# Minibinder variants at the surface of a C_GCAxxG_C_C family protein

The target was a C_GCAxxG_C_C family protein from Gammaproteobacteria incertae sedis, possibly a single domain of it: MSKCKEIAEKFCNGTSCSQAILSSYAEQYGLAPELAFKIAAGFSGGMGRTGNTCGALTGAIMVAGLEKGATHKEDQSAKQNTYDTVGELIAAFEQRWGTTECRELLGCNIGTAEGYEAARDQALFIVRCPEIVESAVEILERVIDQAEEE

The starting design was a 69-residue minibinder: NQQDDFDYSPAEFMAILRAALIELGIDPDMSDEELLEALEELSDNSDDPTTRRRALSMFFLLKRFLARQ

The predicted pose of the binder on its target:
Amino acid sequence: MSKCKEIAEKFCNGTSCSQAILSSYAEQYGLAPELAFKIAAGFSGGMGRTGNTCGALTGAIMVAGLEKGATHKEDQSAKQNTYDTVGELIAAFEQRWGTTECRELLGCNIGTAEGYEAARDQALFIVRCPEIVESAVEILERVIDQAEEE
Amino acid sequence: NQQDDFDYSPAEFMAILRAALIELGIDPDMSDEELLEALEELSDNSDDPTTRRRALSMFFLLKRFLARQ
């Protein structure tokens, strides 16, 4: 869980959820943290602040790609392993939270000015989003470690 | 994607932190050091995963707030 503490710290200090997650795993996969930051940037705010798929979940999915992803189209085993891992991540996230969508997780559609302001007024970005980020990292670590143990 | 700085006044931020501390069962009038120690203890040792996660985030948010004082 040392990654979870590192990522929670980054997020609570202002790094977006997807960027905090991906950048914290980048170097162990040979990816420059600055490139990880750029790659993850569009997934913040439920993909560009549209309130869609949560950036904590998409951040975890990108890490699964770094761990399991095929580097060539012919590697069908890596492709299947990636899809299985992502399916497991999404299923565990939905089991915990009931949804993958930022707007449903917060109860506010941050893709609108009104919904964003409501989320800010309720302090959801600091009293709820950190818990979701931490949960996503714990799910990611369990899913990756569980596969290795088996 | 520069929404990451939470745009709260110091008074607003402290009110949010105090409410969260009360929900965690921590006396918000403890010293800063005592608050950080209590939050870290809960984040490591609570039997409830939700309590652990909230304590960890409040630990880092309080550290951030104190560093800006």

The site was largely helical, with an apolar patch formed by target A8, C12, F125, I126 and P130, bordered by acidic E131, E134 and E138 and basic K5, R96 and R120. The binder laid helix 3 across the patch, while helix 1 and the N-terminal loop converged on target I126. All structures and outcomes described here were computed, not measured. Each variant was made from the running best and compared with it.

## Helix 3 over target C12 and P130

Variant 1 carried S57->D + F60->A. Binder S57 had rested on target P130, and F60 had covered target K5, A8, E9 and C12. The modelled interaction became far weaker. The binder adopted a different pose, with both new residues against target V127 and D57 forming a salt bridge to target R128. Placing a charge against proline while removing a broad aromatic surface probably made the original pose untenable.

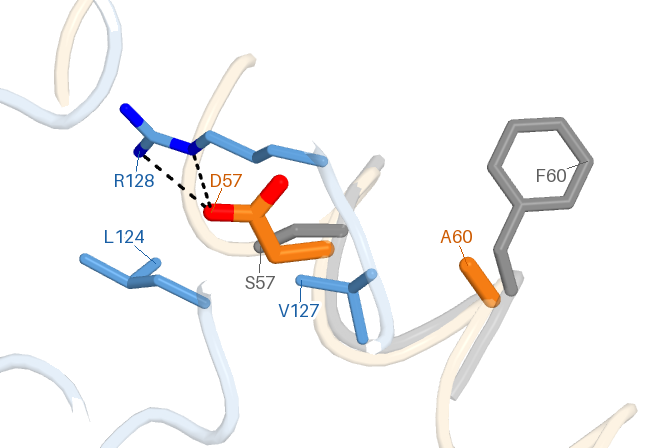
S57->D + F60->A near target L124, V127 and R128, with the old binder overlaid on the new pose; in close-ups, old side chains are gray, new ones orange and target residues blue. Here and below, any dashes link polar atoms that lie close in one sampled model; some don't hold up in repeat predictions, and the text doesn't count them.

In variant 2, F6->L + S57->N replaced a loop ring lying on target F125 and I126, along with the serine over target P130. A much weaker modelled interaction resulted. L6 only grazed I126, and N57 lay against target C12 and P130, an apolar setting likely to leave its amide without hydrogen-bond partners.

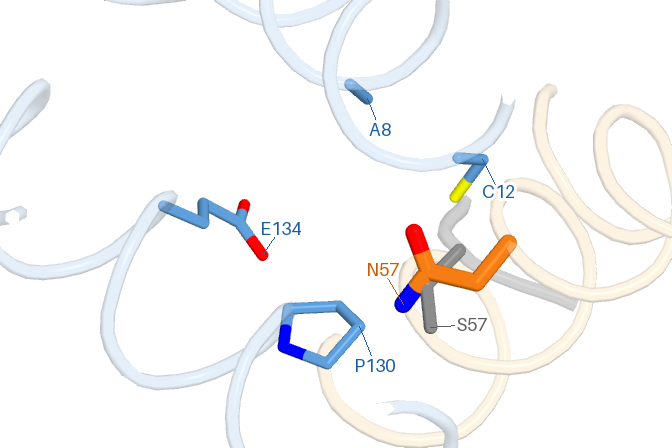
S57->N with target A8, C12, P130 and E134.

Variant 3 combined R54->N + L61->W. Binder R54 had formed a salt bridge with target E131, and L61 had contacted target C12 and I126. The modelled interaction weakened sharply, and the binder could not be placed reliably. The lost charge, the bulk of tryptophan or both may have been responsible.

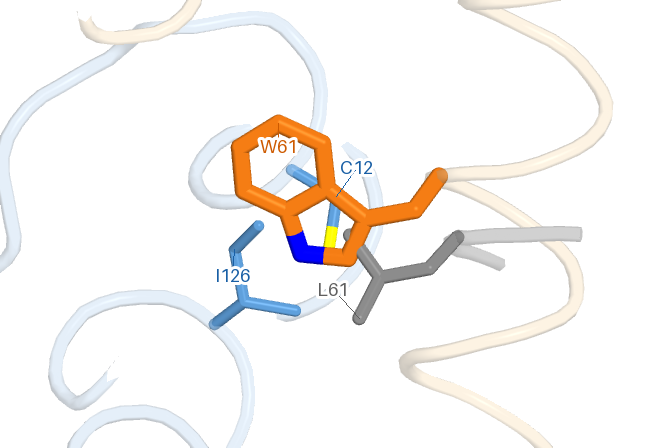
L61->W with target C12 and I126.

Variant 4, S57->A, removed only the hydroxyl from the residue facing target P130. The modelled interaction grew stronger, and this variant became the running best. A57 kept the same contact. Alanine favors helices and is easier to bury than a polar side chain, which plausibly suited a close approach to the proline ring.

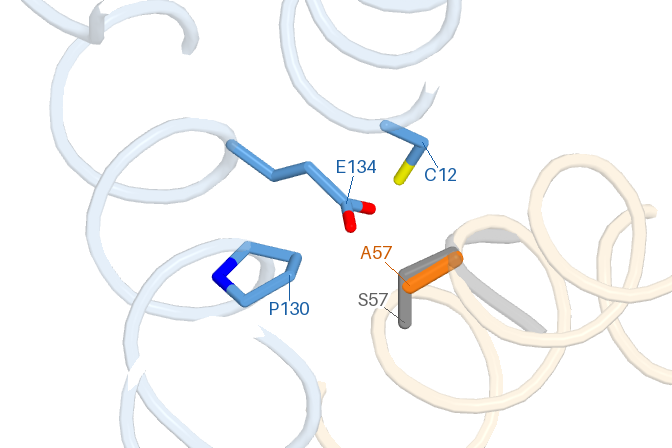
S57->A with target C12, P130 and E134.

Variant 5 introduced N1->L + A57->F, changing a terminus that brushed target S16 and S44 and the alanine on target P130. The modelled interaction was far weaker. L1 found no consistent partner. F57 reached target A8, F11 and C12 as well as P130, but the pose shifted and binder F13 left target I126. The ring probably needed more room than this position offered.

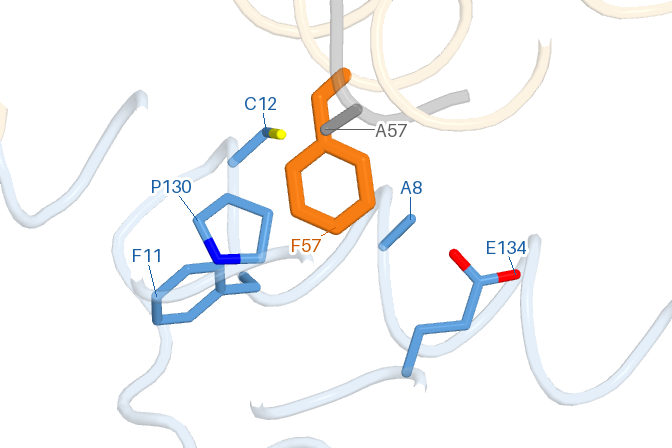
A57->F with target A8, F11, C12, P130 and E134.

## Helix 3 from the acidic edge to the apolar patch

Variant 6 carried R53->V + F60->I. Binder R53 had lain along target E131, E134 and S135 and paired with E138, despite the nearby positive charge of target R96. F60 had covered target A8, E9 and C12. The modelled interaction weakened. In a shifted pose, V53 touched P130, E131 and E134 but could form no salt bridge, and I60 no longer reached A8. Both replacements were shorter, β-branched residues, and either could have contributed.

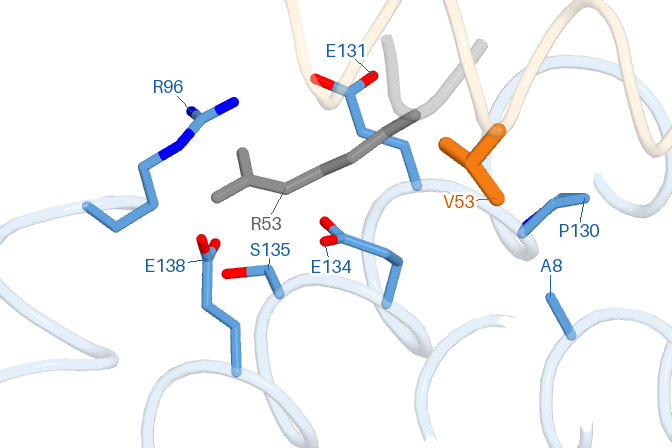
R53->V with target R96, P130, E131, E134, S135 and E138.

Variant 7, R54->Q, neutralized the arginine paired with target E131. This gave a weaker modelled interaction. Q54 made only marginal contact with E131, suggesting that a positive charge was useful beside this acidic edge.

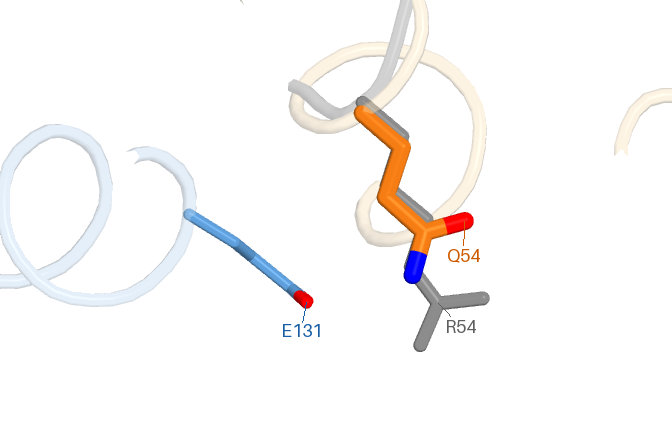
R54->Q with target E131.

In variant 8, E40->M + L56->F altered a helix 2 residue with no consistent target contact and a leucine set among target K5, A8 and E134. The modelled interaction became much weaker, with no dependable pose. Crowding by F56 was a plausible cause, although an effect of M40 on the binder itself could not be excluded.

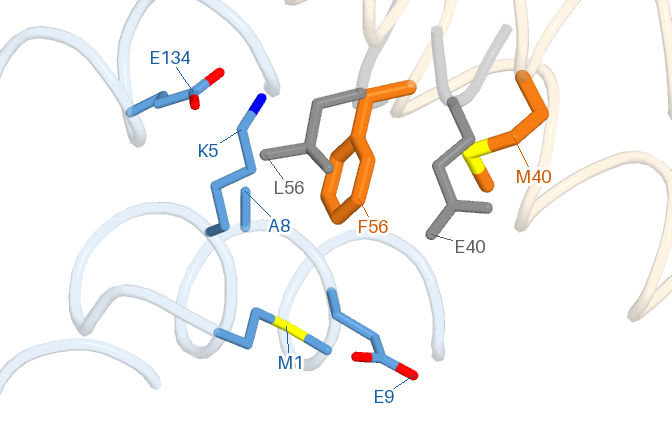
L56->F + E40->M with target M1, K5, A8, E9 and E134.

Variant 9 paired T50->S + L61->F. In the running best, binder T50 hydrogen-bonded to target R96 and E131, while L61 sat on target C12 and I126. The modelled interaction strengthened, and both mutations were carried forward. S50 retained only the bond to E131, whereas F61 extended to target P130, probably filling the apolar patch more completely. The salt bridge to E131 also passed from binder R54 to R53.

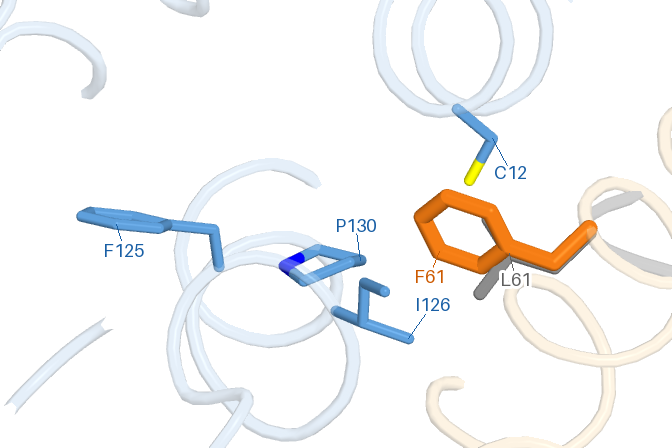
L61->F with target C12, F125, I126 and P130.

## Around target I126 and along the helix 3 margins

Variant 10, F13->L + L56->V, shrank the helix 1 residue on target I126 and the helix 3 residue on target K5, A8 and E134. The modelled interaction got weaker. L13 scarcely reached I126, V56 lost A8, and binder R53 lost its salt bridge to target E131. The smaller side chains appeared to leave the interface underfilled.

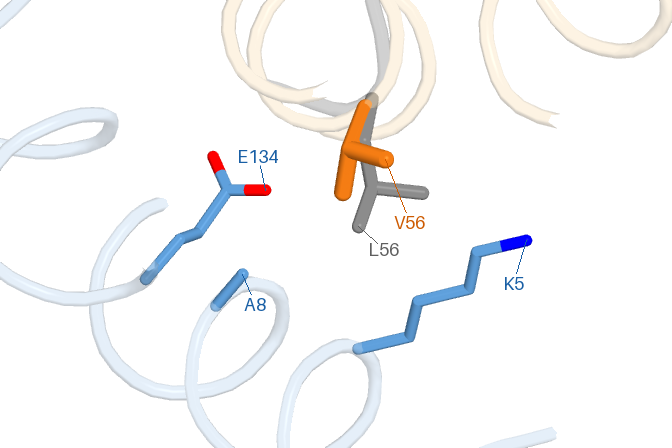
L56->V with target K5, A8 and E134.

Variant 11 made the single change Q3->Y at a loop position lacking a regular target partner. The modelled interaction was essentially unchanged, so the mutation was not kept. Y3 merely brushed target I126, probably burying too little surface to matter.

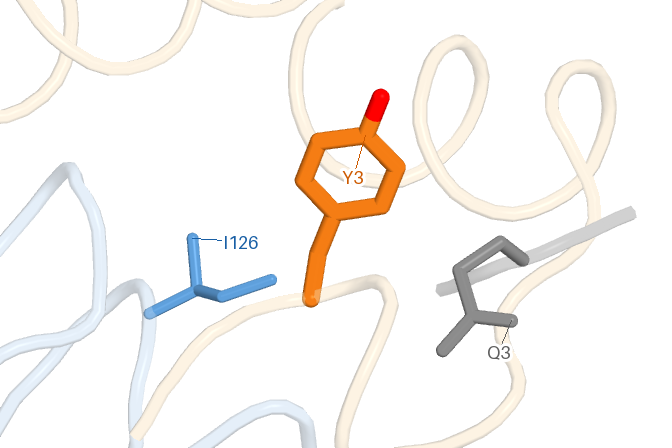
Q3->Y near target I126, with the old binder overlaid on the new pose.

Variant 12 carried F6->L + R64->V. Binder F6 had contacted target F125 and I126 and made a backbone hydrogen bond to target R120. R64 had bonded to the backbone of target C12 and rested on N13. The modelled interaction stayed about level, and the running best was retained. Both bonds disappeared, but L6 and V64 kept the packing, and binder D5 gained a possibly compensating bond to target Y116. This tolerance of L6 suggested that N57 had been the larger liability in variant 2, although the backgrounds differed.

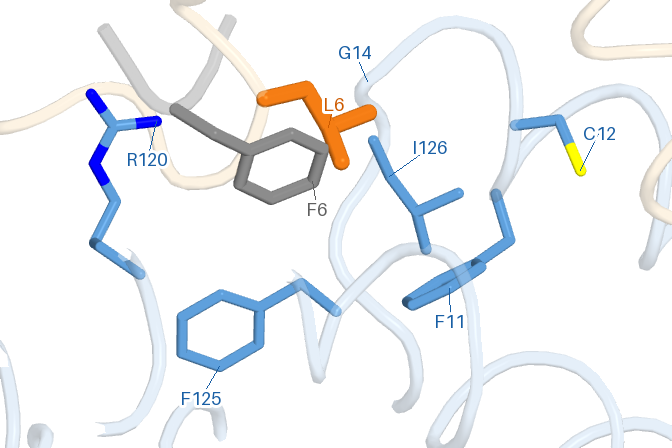
F6->L with target F11, C12, G14, R120, F125 and I126.

In variant 13, I16->H + S50->A replaced an isoleucine on target A123 and I126 and the serine bonded to target E131. A weaker modelled interaction followed. H16 touched only A123, and A50 could not hydrogen-bond to E131. Either the reduced apolar packing or the missing hydroxyl could have accounted for the decline.

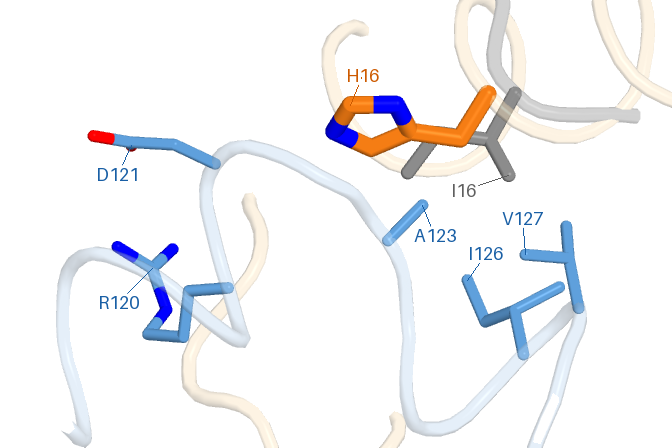
I16->H with target R120, D121, A123, I126 and V127.

Variant 14, R53->Y, exchanged the arginine that now paired with target E131 and E138. The modelled interaction weakened. Y53 still lay on target E131, E134 and S135, but the salt bridges were gone. Charge pairing with the glutamates apparently outweighed any repulsion from target R96.

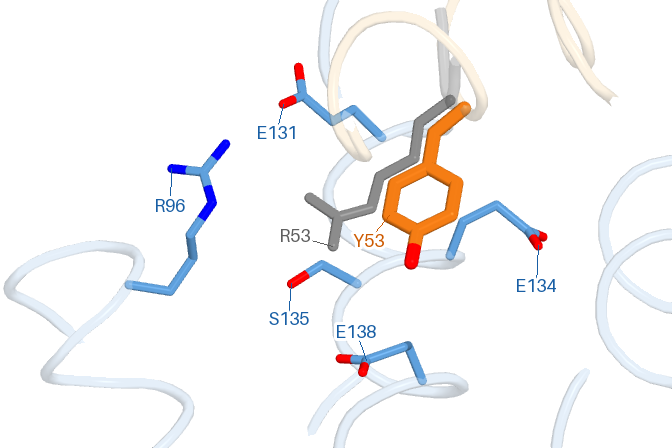
R53->Y with target R96, E131, E134, S135 and E138.

Variant 15 combined D7->H + I16->M. The backbone of binder D7 had bonded to target R120, and I16 had contacted target A123 and I126. The modelled interaction was much weaker. H7 and M16 preserved those contacts, which therefore offered no explanation for the loss.

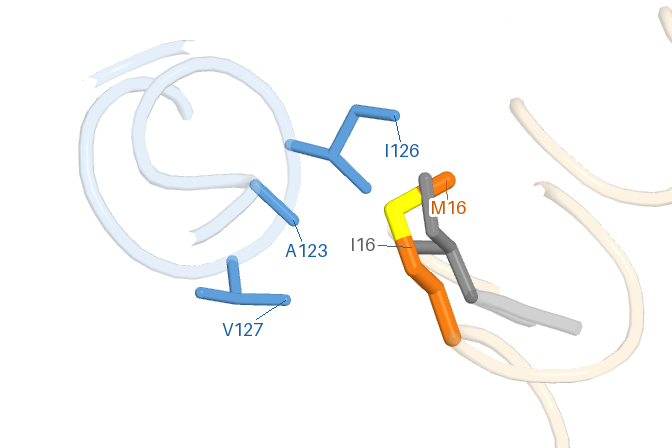
I16->M with target A123, I126 and V127.

## The N-terminal loop and the neighboring helix contacts

Variant 16 introduced Q2->N + D5->E. Binder Q2 had no lasting target contact, and D5 only skimmed target G14. The modelled interaction became stronger, making this the running best. N2 formed a backbone-to-backbone hydrogen bond with G14 and also bonded to the backbone of target T15. E5 formed a salt bridge with target R49, bonded to Y116 and lay against F125. Binder D4 also paired with R49, and F6 spread onto target F11 and C12. Glutamate's extra reach may have helped anchor the loop, but the two mutations were not tested separately.

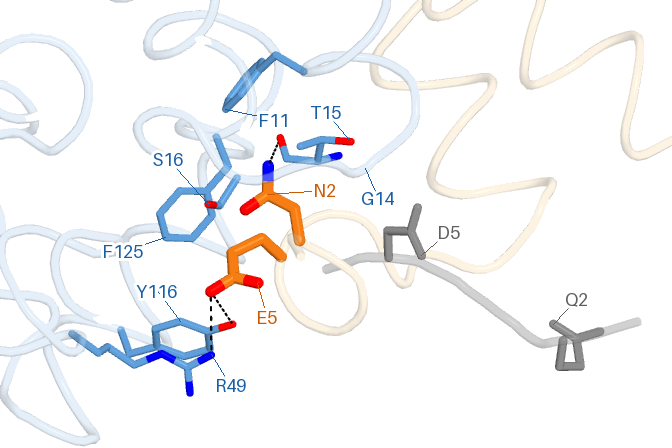
D5->E + Q2->N with target G14, T15, R49, Y116 and F125, with the old binder overlaid on the new pose.

Variant 17, F61->L, restored leucine where the ring spanned target C12, I126 and P130. The modelled interaction got weaker. L61 did not reach P130, and in the loop, binder D4 lost target R49 while F6 lost target G14 and F125. This isolated change supported a contribution from F61 to the gain in variant 9.

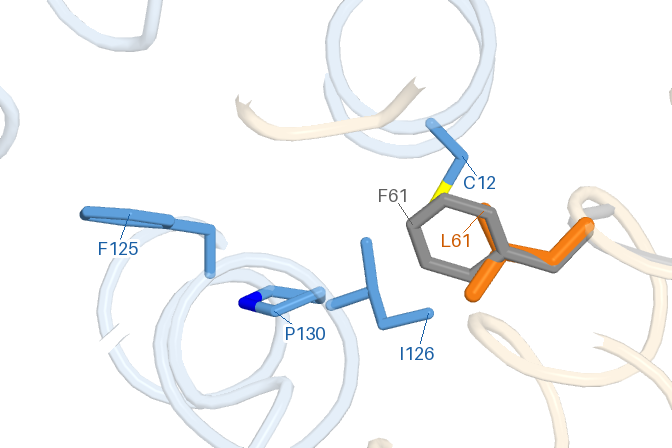
F61->L with target C12, F125, I126 and P130.

Variant 18 carried Y8->W + R53->H. Binder Y8 had bonded to the backbone of target R120 and rested on R120 and I126, while R53 had paired with target E131 and E138. The modelled interaction weakened greatly. W8 kept only I126, and H53 offered a hydrogen bond to E138 in place of the salt bridges. The loop's salt bridges to target R49 also vanished. Losing polar anchors in two separate regions probably compounded the effect.

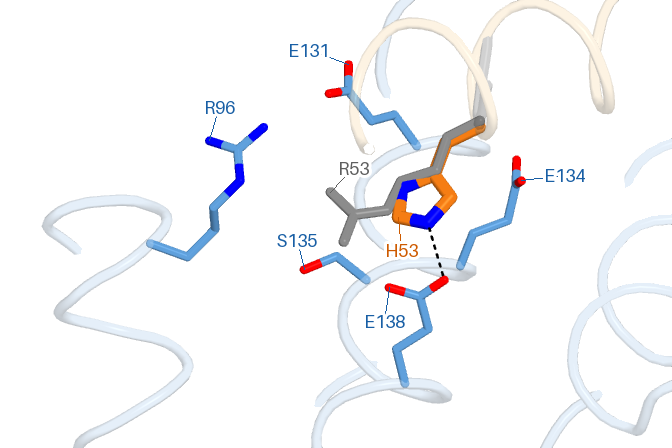
R53->H with target R96, E131, E134, S135 and E138.

Variant 19, N1->M, changed the terminal residue, whose backbone had bonded to target Q19. The modelled interaction came out weaker. M1 settled against target R49, Y116 and F125, while binder N2 lost its bonds to target G14 and T15, and D4 its salt bridge to R49. Methionine appeared to compete for the surface that held the polar loop.

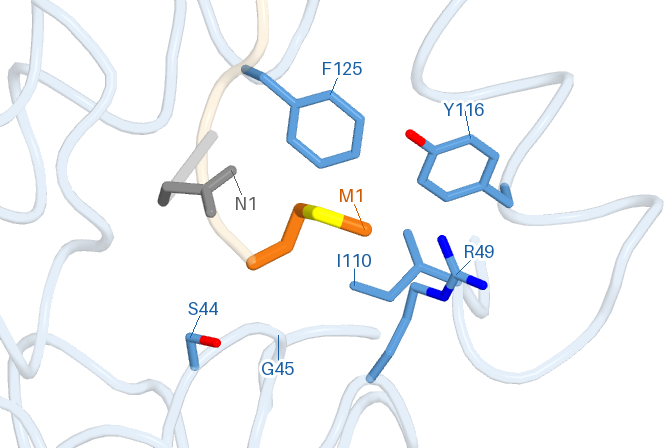
N1->M with target S44, R49, Y116 and F125, with the old binder overlaid on the new pose.

## The complete interface

The best design overall was variant 16, carrying Q2->N + D5->E + T50->S + S57->A + L61->F. Its modelled interaction was far stronger than that of the starting design, and its interface was predicted with confidence.

Its sequence was: NNQDEFDYSPAEFMAILRAALIELGIDPDMSDEELLEALEELSDNSDDPSTRRRALAMFFFLKRFLARQ

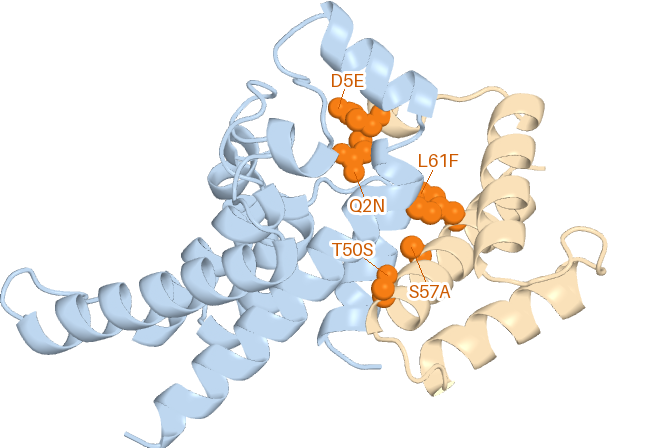
The final complex, with the target in pale blue, the binder in pale orange and side chains that differ from the start as orange spheres.

The predictions favored closely fitted apolar side chains over target A8, C12, I126 and P130. Single mutations supported alanine at binder position 57 and phenylalanine at 61. Paired mutations gave less direct support for keeping F13, I16, L56 and F60. Variants with polar or bulky residues at 57, a ring at 56 or tryptophan at 61 all had weaker modelled interactions.

Around this core, the predictions favored complementary charges and hydrogen bonds. Arginines at binder positions 53 and 54 suited the acidic edge around target E131 and E138, with a hydroxyl at 50 also reaching E131. In the loop, acidic D4 and E5 met target R49, N2 bonded to the backbone of target G14 and T15, and D7 and Y8 held target R120. Positions 3, 6 and 64 tolerated some change before the loop acquired its contacts with R49. The main changes to avoid were crowding or underfilling the helix 3 face, neutralizing its arginines, and adding a hydrophobic terminus that could displace the loop's polar contacts.